The target is the UPF0225 protein HALO4296 from Gammaproteobacteria.

Target sequence: MTPTTDLSCPCGSHLTLEQCCGRYHQGELAPTPEALMRSRYAAFVLGLTDYLLATWHPSTRPGELTPDPEAEWKSLSIVAAEPPREDTGYVHFKACFYERGREQGGAKKRWHVLEEVSRFVKEQQRWWYIDGTPTLSRLKPGRNDPCLCGSGRKLKRCCGG

Starting nanobody, numbered sequentially like the target: QVQLQESGGGLVQAGGSLRLSCAASGTGFIPAVMGWYRQAPGKERELVASILFNIMTSYADSVKGRFTISRDNAKNTVYLQMNSLKPEDTAVYYCAVGDTTNPGREEGYQYWGQGTQVTVSS

Structure prediction before any mutation:
Amino acid sequence: MTPTTDLSCPCGSHLTLEQCCGRYHQGELAPTPEALMRSRYAAFVLGLTDYLLATWHPSTRPGELTPDPEAEWKSLSIVAAEPPREDTGYVHFKACFYERGREQGGAKKRWHVLEEVSRFVKEQQRWWYIDGTPTLSRLKPGRNDPCLCGSGRKLKRCCGG
Amino acid sequence: QVQLQESGGGLVQAGGSLRLSCAASGTGFIPAVMGWYRQAPGKERELVASILFNIMTSYADSVKGRFTISRDNAKNTVYLQMNSLKPEDTAVYYCAVGDTTNPGREEGYQYWGQGTQVTVSS
């Protein structure tokens, strides 16, 4: 029996995982580039490497991939997701994460934003991830700033505590 | 213009270790992907390992568990720690960098190093 979770989907849709990206992880085809992009982000958060490979277009798919276990992904924001033109779509997103592995006592987390314009193509009635043009930036949030996870709590009382 | 400088190759006995380094200079940006390819005599060049920033790695099946890729974004330098080396690992190793998330194809890498020889004796 698969456990039922009421936890919100990591992609930030405010639906449960089961009602959102979990459907695509279980085999339903994502209907749009944005839905596919969100489901792939959730797969990164959840460590679903087979899903990431299975949705990557064969012409650009790596033979293997391993998400860095020290990256703790905390939020996703969709900057733009224009309607696809015929069989090509683009999604512009930002995702925040921090490096966890060296935090002992007073060590500060290193926060990053990954920003990418991702390219998708539709072939045989399904969307595929092709590639993207990413950038990586450092963030230095203050302890009393709103948490980068989007909870609305101060950083020191949320992901920074 | 971006230039790549490999170092760390050489001759080593089977079971030994080497650490390759590749520094990218002449760039005003952090390369999105950095990787290592290798080419043995008479063989096609093949991906060994790649790394997207500090968030995702990919390895060829033949090296998984023995090789570790890492990078230092402040120095735009990528490393390949090669442990438990086998004679089959003998090849010229090339550093490559690109600006897309396309580690699975050579076309995703715009700049290539001159290569460094790794020779593993039995």

All structures and binding changes described here are computed predictions, not measurements.

It seems that Phe53Glu + Arg105Leu, placed in the starting design, is unfavorable to predicted binding. In the binder's CDR2, Phe53 lies against the target's Leu114, Pro134, Thr135 and Leu136, whereas glutamate reaches only Leu136. In CDR3, Leu105 touches the target's Thr60 and Asp131 but loses arginine's hydrogen bond to the Ser59 backbone. A charge probably suits the largely nonpolar patch poorly, though either mutation could be responsible.

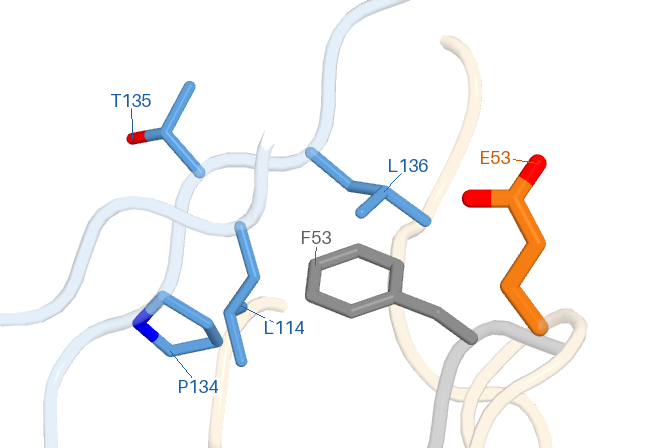
Phe53Glu, with the old side chain in gray, the new one in orange, and the target's Leu114, Pro134, Thr135 and Leu136 in blue. Throughout, dashed lines are the polar contacts of just the one model drawn; the text goes by what most predictions agree on, which may be fewer bonds.

Note: Asn102Ile is expected to strengthen the complex with the target. This CDR3 residue rests against the target's Thr60 both before and after, so the contacts do not explain the gain. Removing a polar amide that has no steady hydrogen-bond partner on the target may help. The variant becomes the running best.

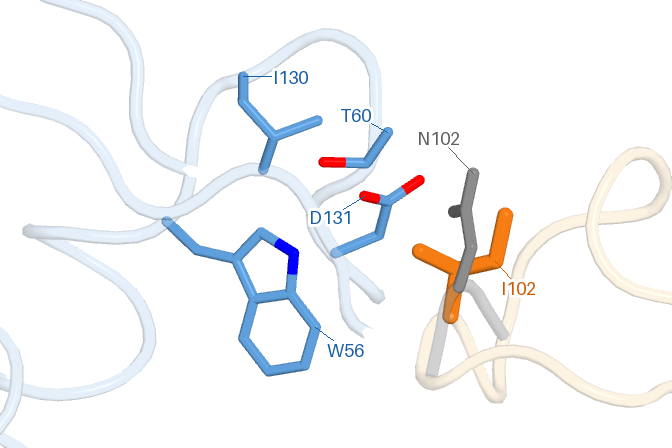
Asn102Ile with the target's Trp56, Thr60, Ile130 and Asp131.

With Thr57Pro + Asp99Met, the modelled association with the target deteriorates sharply. Binder residue 57, in CDR2, keeps its backbone hydrogen bond to the target's Thr66, and proline adds contact there, but the backbone of the binder's Tyr59 loses its bond to the target's Glu64. CDR3 residue 99 only grazes the target as either aspartate or methionine. Proline may distort the CDR2 backbone, although the two effects cannot be separated.

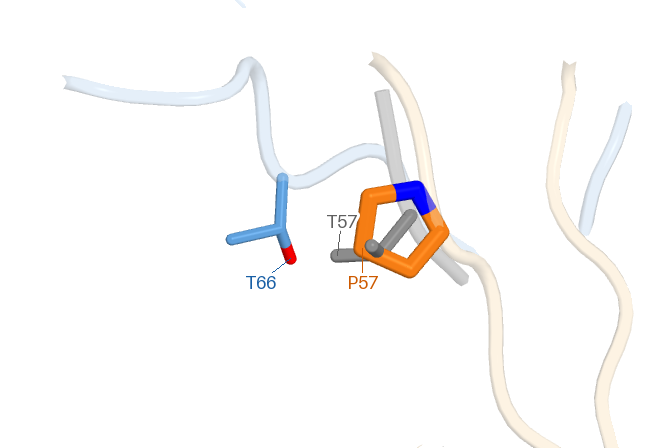
Thr57Pro with the target's Thr66.

Asn54Tyr, placed in the running best, appears highly unfavorable to predicted binding. The binder's Asn54, in CDR2, touches the target's Phe97 and hydrogen-bonds to Glu99. Tyrosine retains both interactions and also reaches Asp68, His112 and Leu136. However, the binder's Ile55 trades the target's Phe97 for Leu114, Ala32 leaves the target's Pro134, and Tyr59 loses its backbone bond. The large ring probably makes its new contacts at the expense of the fit around it.

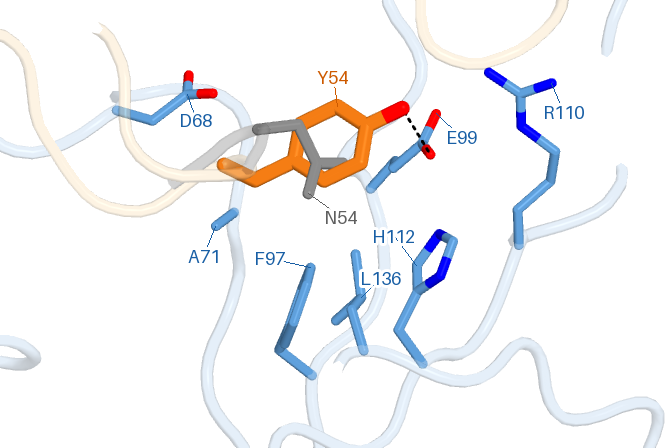
Asn54Tyr with the target's Asp68, Phe97, Glu99, His112 and Leu136.

Note: Asp99Pro + Thr101Val is expected to weaken the complex greatly. In CDR3, the binder's Thr101 hydrogen-bonds to the target's Tyr129 and to the backbone of Gly132. Valine has a similar shape but no hydroxyl, so it keeps only the backbone-to-backbone bond, while gaining contact with the target's Trp56. The missing hydroxyl may matter, but so may a proline that constrains CDR3, even though binder residue 99 remains at the fringe of the interface.

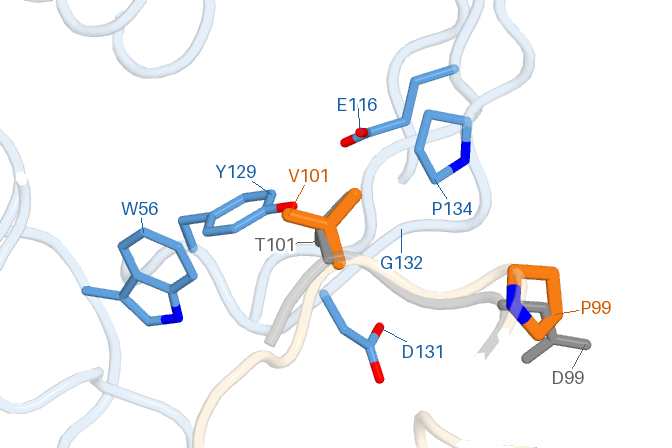
Thr101Val and Asp99Pro with the target's Trp56, Tyr129, Gly132 and Pro134.

With Ala32Pro + Thr57Ser, the predicted association improves. Binder residue 32, in CDR1, still meets the target's Pro134, and residue 57 keeps its backbone bond to the target's Thr66. Proline might steady CDR1, or the smaller serine might sit more easily, but the unchanged contacts single out neither. Both mutations join Asn102Ile in the running best.

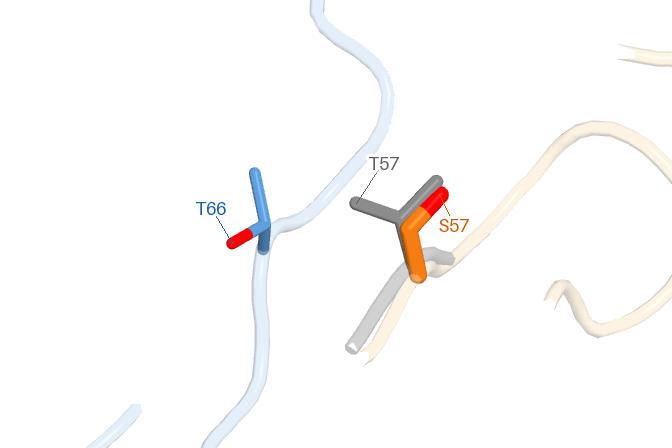
Thr57Ser with the target's Thr66.

It seems that Asn54Leu + Ile55Val is unfavorable to binding in the model. Leucine touches the target's Phe97, Glu99 and His112 but cannot hydrogen-bond to Glu99 as asparagine does. Valine preserves isoleucine's contacts with the target's Phe44, Trp73 and Phe97 and its backbone bond to Asp68, and adds Leu114. Meanwhile, the binder's Phe53 slips away from the target's Leu114, Pro134 and Thr135. That shift and the lost hydrogen bond are both plausible costs.

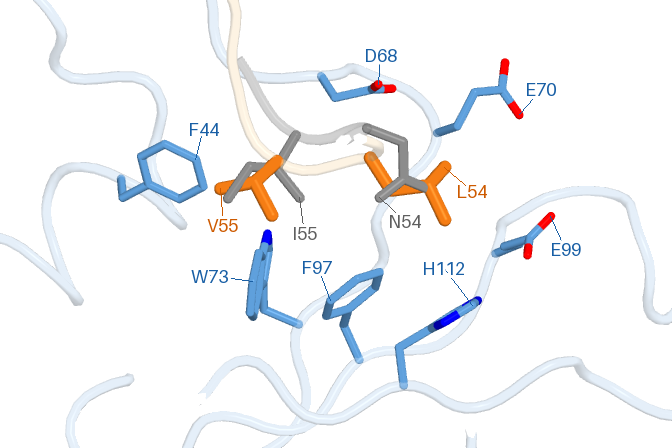
Ile55Val and Asn54Leu with the target's Phe44, Asp68, Trp73, Phe97, Glu99 and His112.

Note: Ile102Gly is expected to leave the strength of the complex about unchanged. In the running best, isoleucine lies against the target's Thr60 and Asp131, which glycine scarcely brushes. Small contact gains in CDR2 may compensate, but a large side chain seems unnecessary here. This suggests that the earlier improvement owed more to removing asparagine than to adding isoleucine. The running best keeps Ile102.

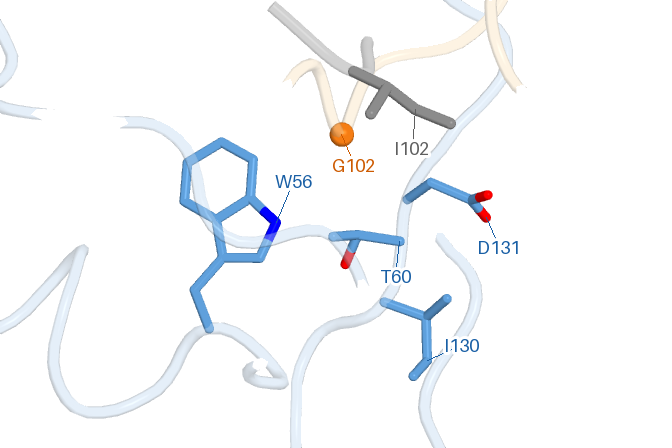
Ile102Gly with the target's Trp56, Thr60, Ile130 and Asp131.

With Ser57Leu, the computed association deteriorates markedly. The backbone bond to the target's Thr66 survives, and leucine adds contact with Asp68. A bulky nonpolar group may be unwelcome along this polar stretch of target loop, although no lost contact accounts for the decline.

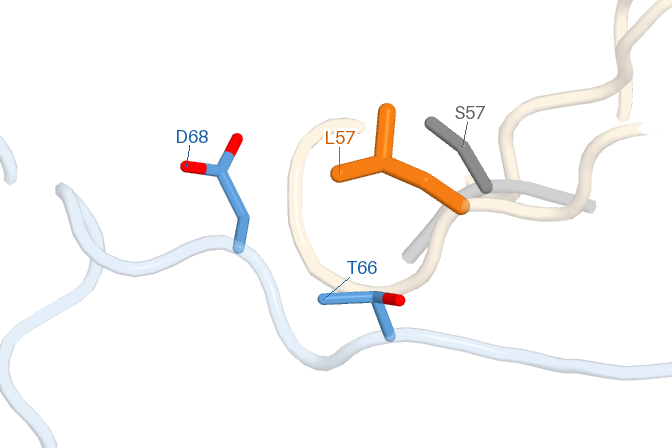
Ser57Leu with the target's Thr66 and Asp68.

Ser57Ile, placed in the running best, appears strongly unfavorable to predicted binding. Isoleucine also keeps the backbone bond to the target's Thr66, yet it does not reach Asp68, so that contact cannot be the common cause. With both leucine and isoleucine, the binder's neighboring Met56 gains contact with the target's Trp56, hinting at a local shift. The simplest inference is that position 57 prefers a small, hydroxyl-bearing side chain.

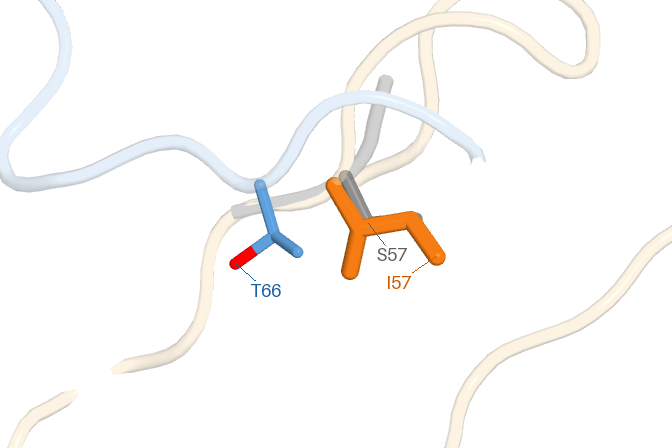
Ser57Ile with the target's Thr66.

Note: Asn54Gly is expected to weaken the complex substantially. Glycine gives up the hydrogen bond to the target's Glu99 and makes only glancing contact with Asp68. It may also loosen CDR2. Since tyrosine keeps the bond and still fares badly, the site probably needs both a hydrogen-bond donor and a modest size.

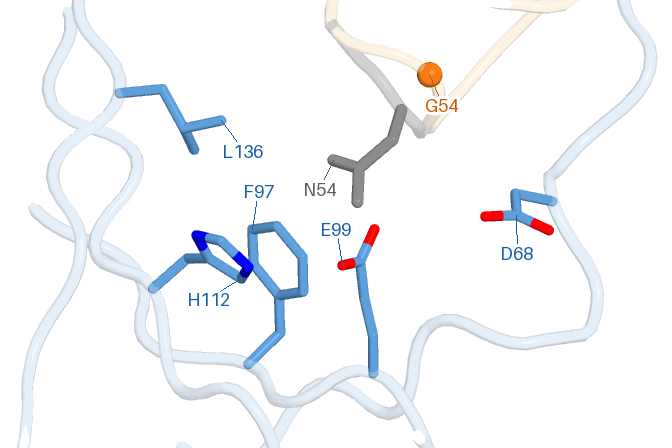
Asn54Gly with the target's Asp68, Phe97, Glu99, His112 and Leu136.

With Asn54Ser + Ser58Asn, the predicted association deteriorates. Serine at 54 is polar but apparently too short to reach the target's Glu99. Asparagine at 58, also in CDR2, rests against the target's Glu64 without making the original serine's hydrogen bond to its backbone. Each mutation removes a hydrogen bond, and either could contribute.

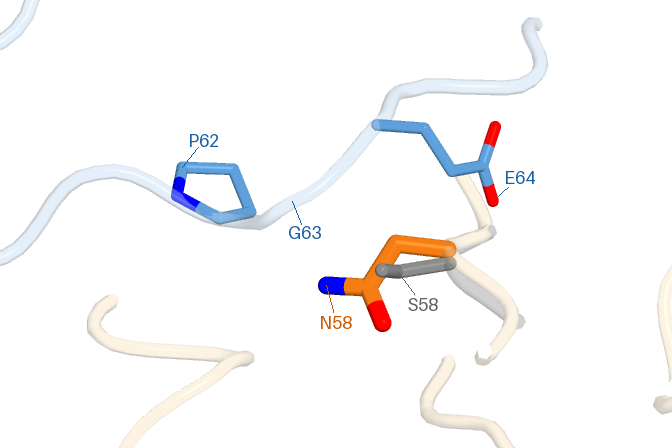
Ser58Asn with the target's Pro62, Gly63 and Glu64.

It seems that Phe53Leu + Ile55Leu is very unfavorable to modelled binding. Leu55 retains isoleucine's aromatic partners and backbone bond, but Leu53 keeps only Leu136 from the target patch that phenylalanine covers. The binder's framework Lys64 also loses its salt bridge to the target's Glu64. Nonpolar character alone appears insufficient at these positions, though the pairing leaves each mutation's share uncertain.

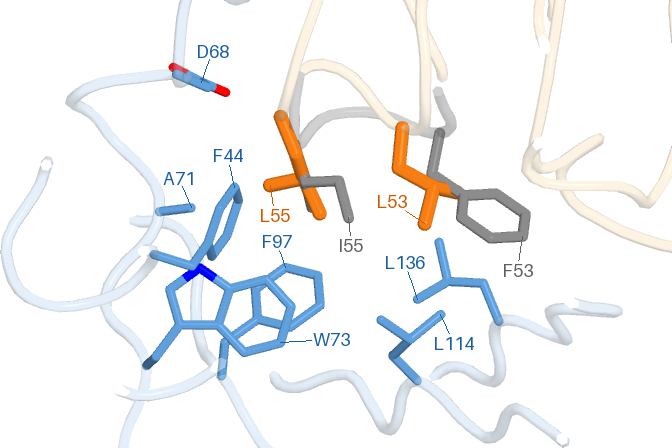
Ile55Leu and Phe53Leu with the target's Phe44, Trp73, Phe97, Leu114 and Leu136.

Note: Phe53Val is expected to weaken the complex severely. Valine touches the target's Phe97 and Leu136 but abandons Leu114, Pro134 and Thr135. Next to it, the binder's Ile55 loses its backbone bond to the target's Asp68 and its contact with Phe97. This single mutation isolates position 53 and agrees with the glutamate and leucine variants: the broad ring probably both covers the patch and helps seat CDR2.

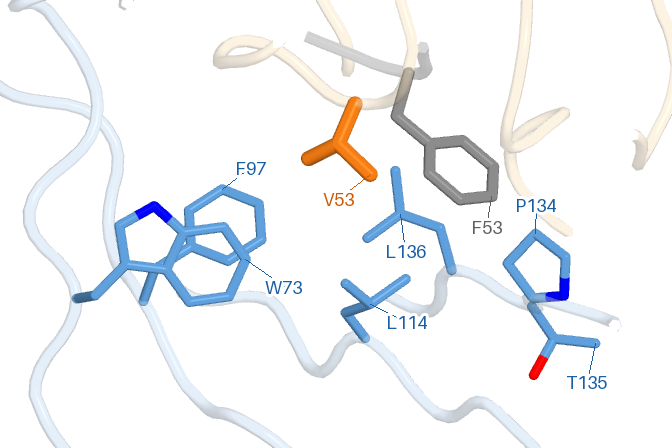
Phe53Val with the target's Trp73, Phe97, Leu114, Pro134, Thr135 and Leu136.

With Ile55His, the computed association deteriorates steeply. Isoleucine nestles among the target's Phe44, Trp73 and Phe97. Histidine leaves these rings to touch Asp68 and hydrogen-bond to Glu99, forfeiting the backbone bond to Asp68. The binder's Phe53 also loses the target's Pro134 and Thr135. A new polar bond seems a poor exchange for filling an aromatic pocket.

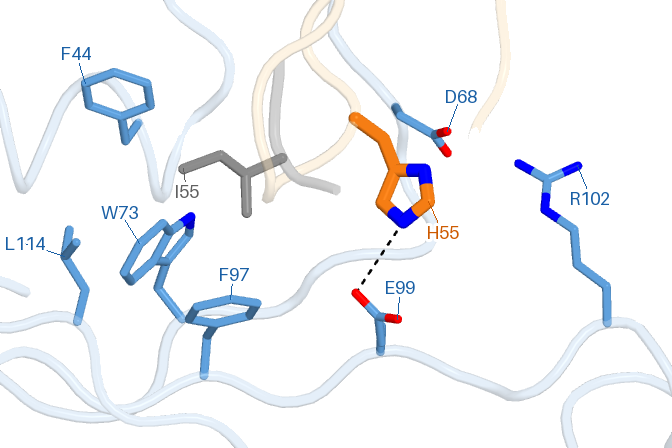
Ile55His with the target's Phe44, Asp68, Trp73, Phe97 and Glu99.

It seems that Tyr109Phe, placed in the running best, is favorable to predicted binding. This CDR3 residue has no persistent target contact in either form, so the effect is presumably indirect, perhaps through the loop's shape. The binder's Met56 gains contact with the target's Thr66 and Pro67. The binder's Thr101 gains the target's Trp56 but loses some contact with Gly132 and Pro134 and its hydrogen bond to Tyr129, which therefore appears dispensable. The mutation is carried forward.

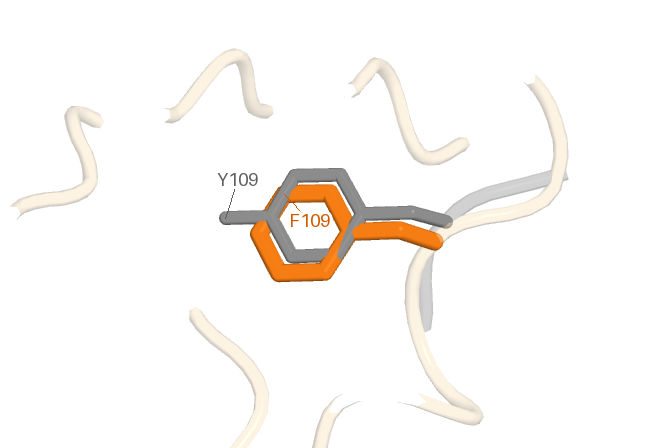
Tyr109Phe, with no target residue close enough to be drawn.

The best design overall combines Ala32Pro + Thr57Ser + Asn102Ile + Tyr109Phe. Its interface is modelled with confidence, and its predicted binding is far better than that of the starting nanobody.

Final sequence: QVQLQESGGGLVQAGGSLRLSCAASGTGFIPPVMGWYRQAPGKERELVASILFNIMSSYADSVKGRFTISRDNAKNTVYLQMNSLKPEDTAVYYCAVGDTTIPGREEGFQYWGQGTQVTVSS

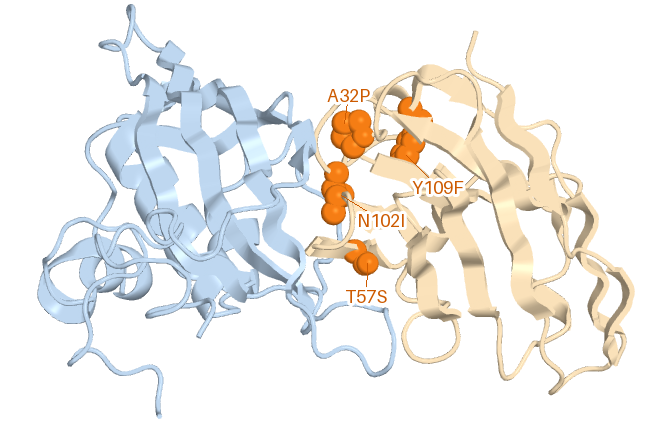
The final complex, with the target in pale blue, the binder in pale orange, and the side chains that differ from the start as orange spheres.

Against this target, the predictions favor a binder anchored by CDR2. They favor phenylalanine at 53 over the target's Leu114 and Pro134 to Leu136, asparagine at 54 as a compact donor to the target's Glu99, and isoleucine at 55 beside the target's Trp73 and Phe97. The binder's Met56 adds nonpolar contact with the target's Phe44 and Leu65. Binder residues 57 to 59 hydrogen-bond along the target's Glu64 to Thr66, with serine preferred at 57 and retained at 58, and the binder's Lys64 supplies a salt bridge nearby.

In CDR3, the best design keeps Thr101 bonded to the backbone of the target's Gly132 and Arg105 to that of Ser59. Position 102 accepts isoleucine or glycine, and phenylalanine is favored over tyrosine at 109. Proline at 32 is supported only in combination with serine at 57.

The predictions disfavor smaller or charged side chains at 53, much larger or smaller ones at 54, histidine at 55 and bulky nonpolar groups at 57. Replacing the binder's Asp99 also fares poorly, though only alongside other mutations. Extra contacts at one position are not expected to help when they unsettle the neighboring CDR2 residues.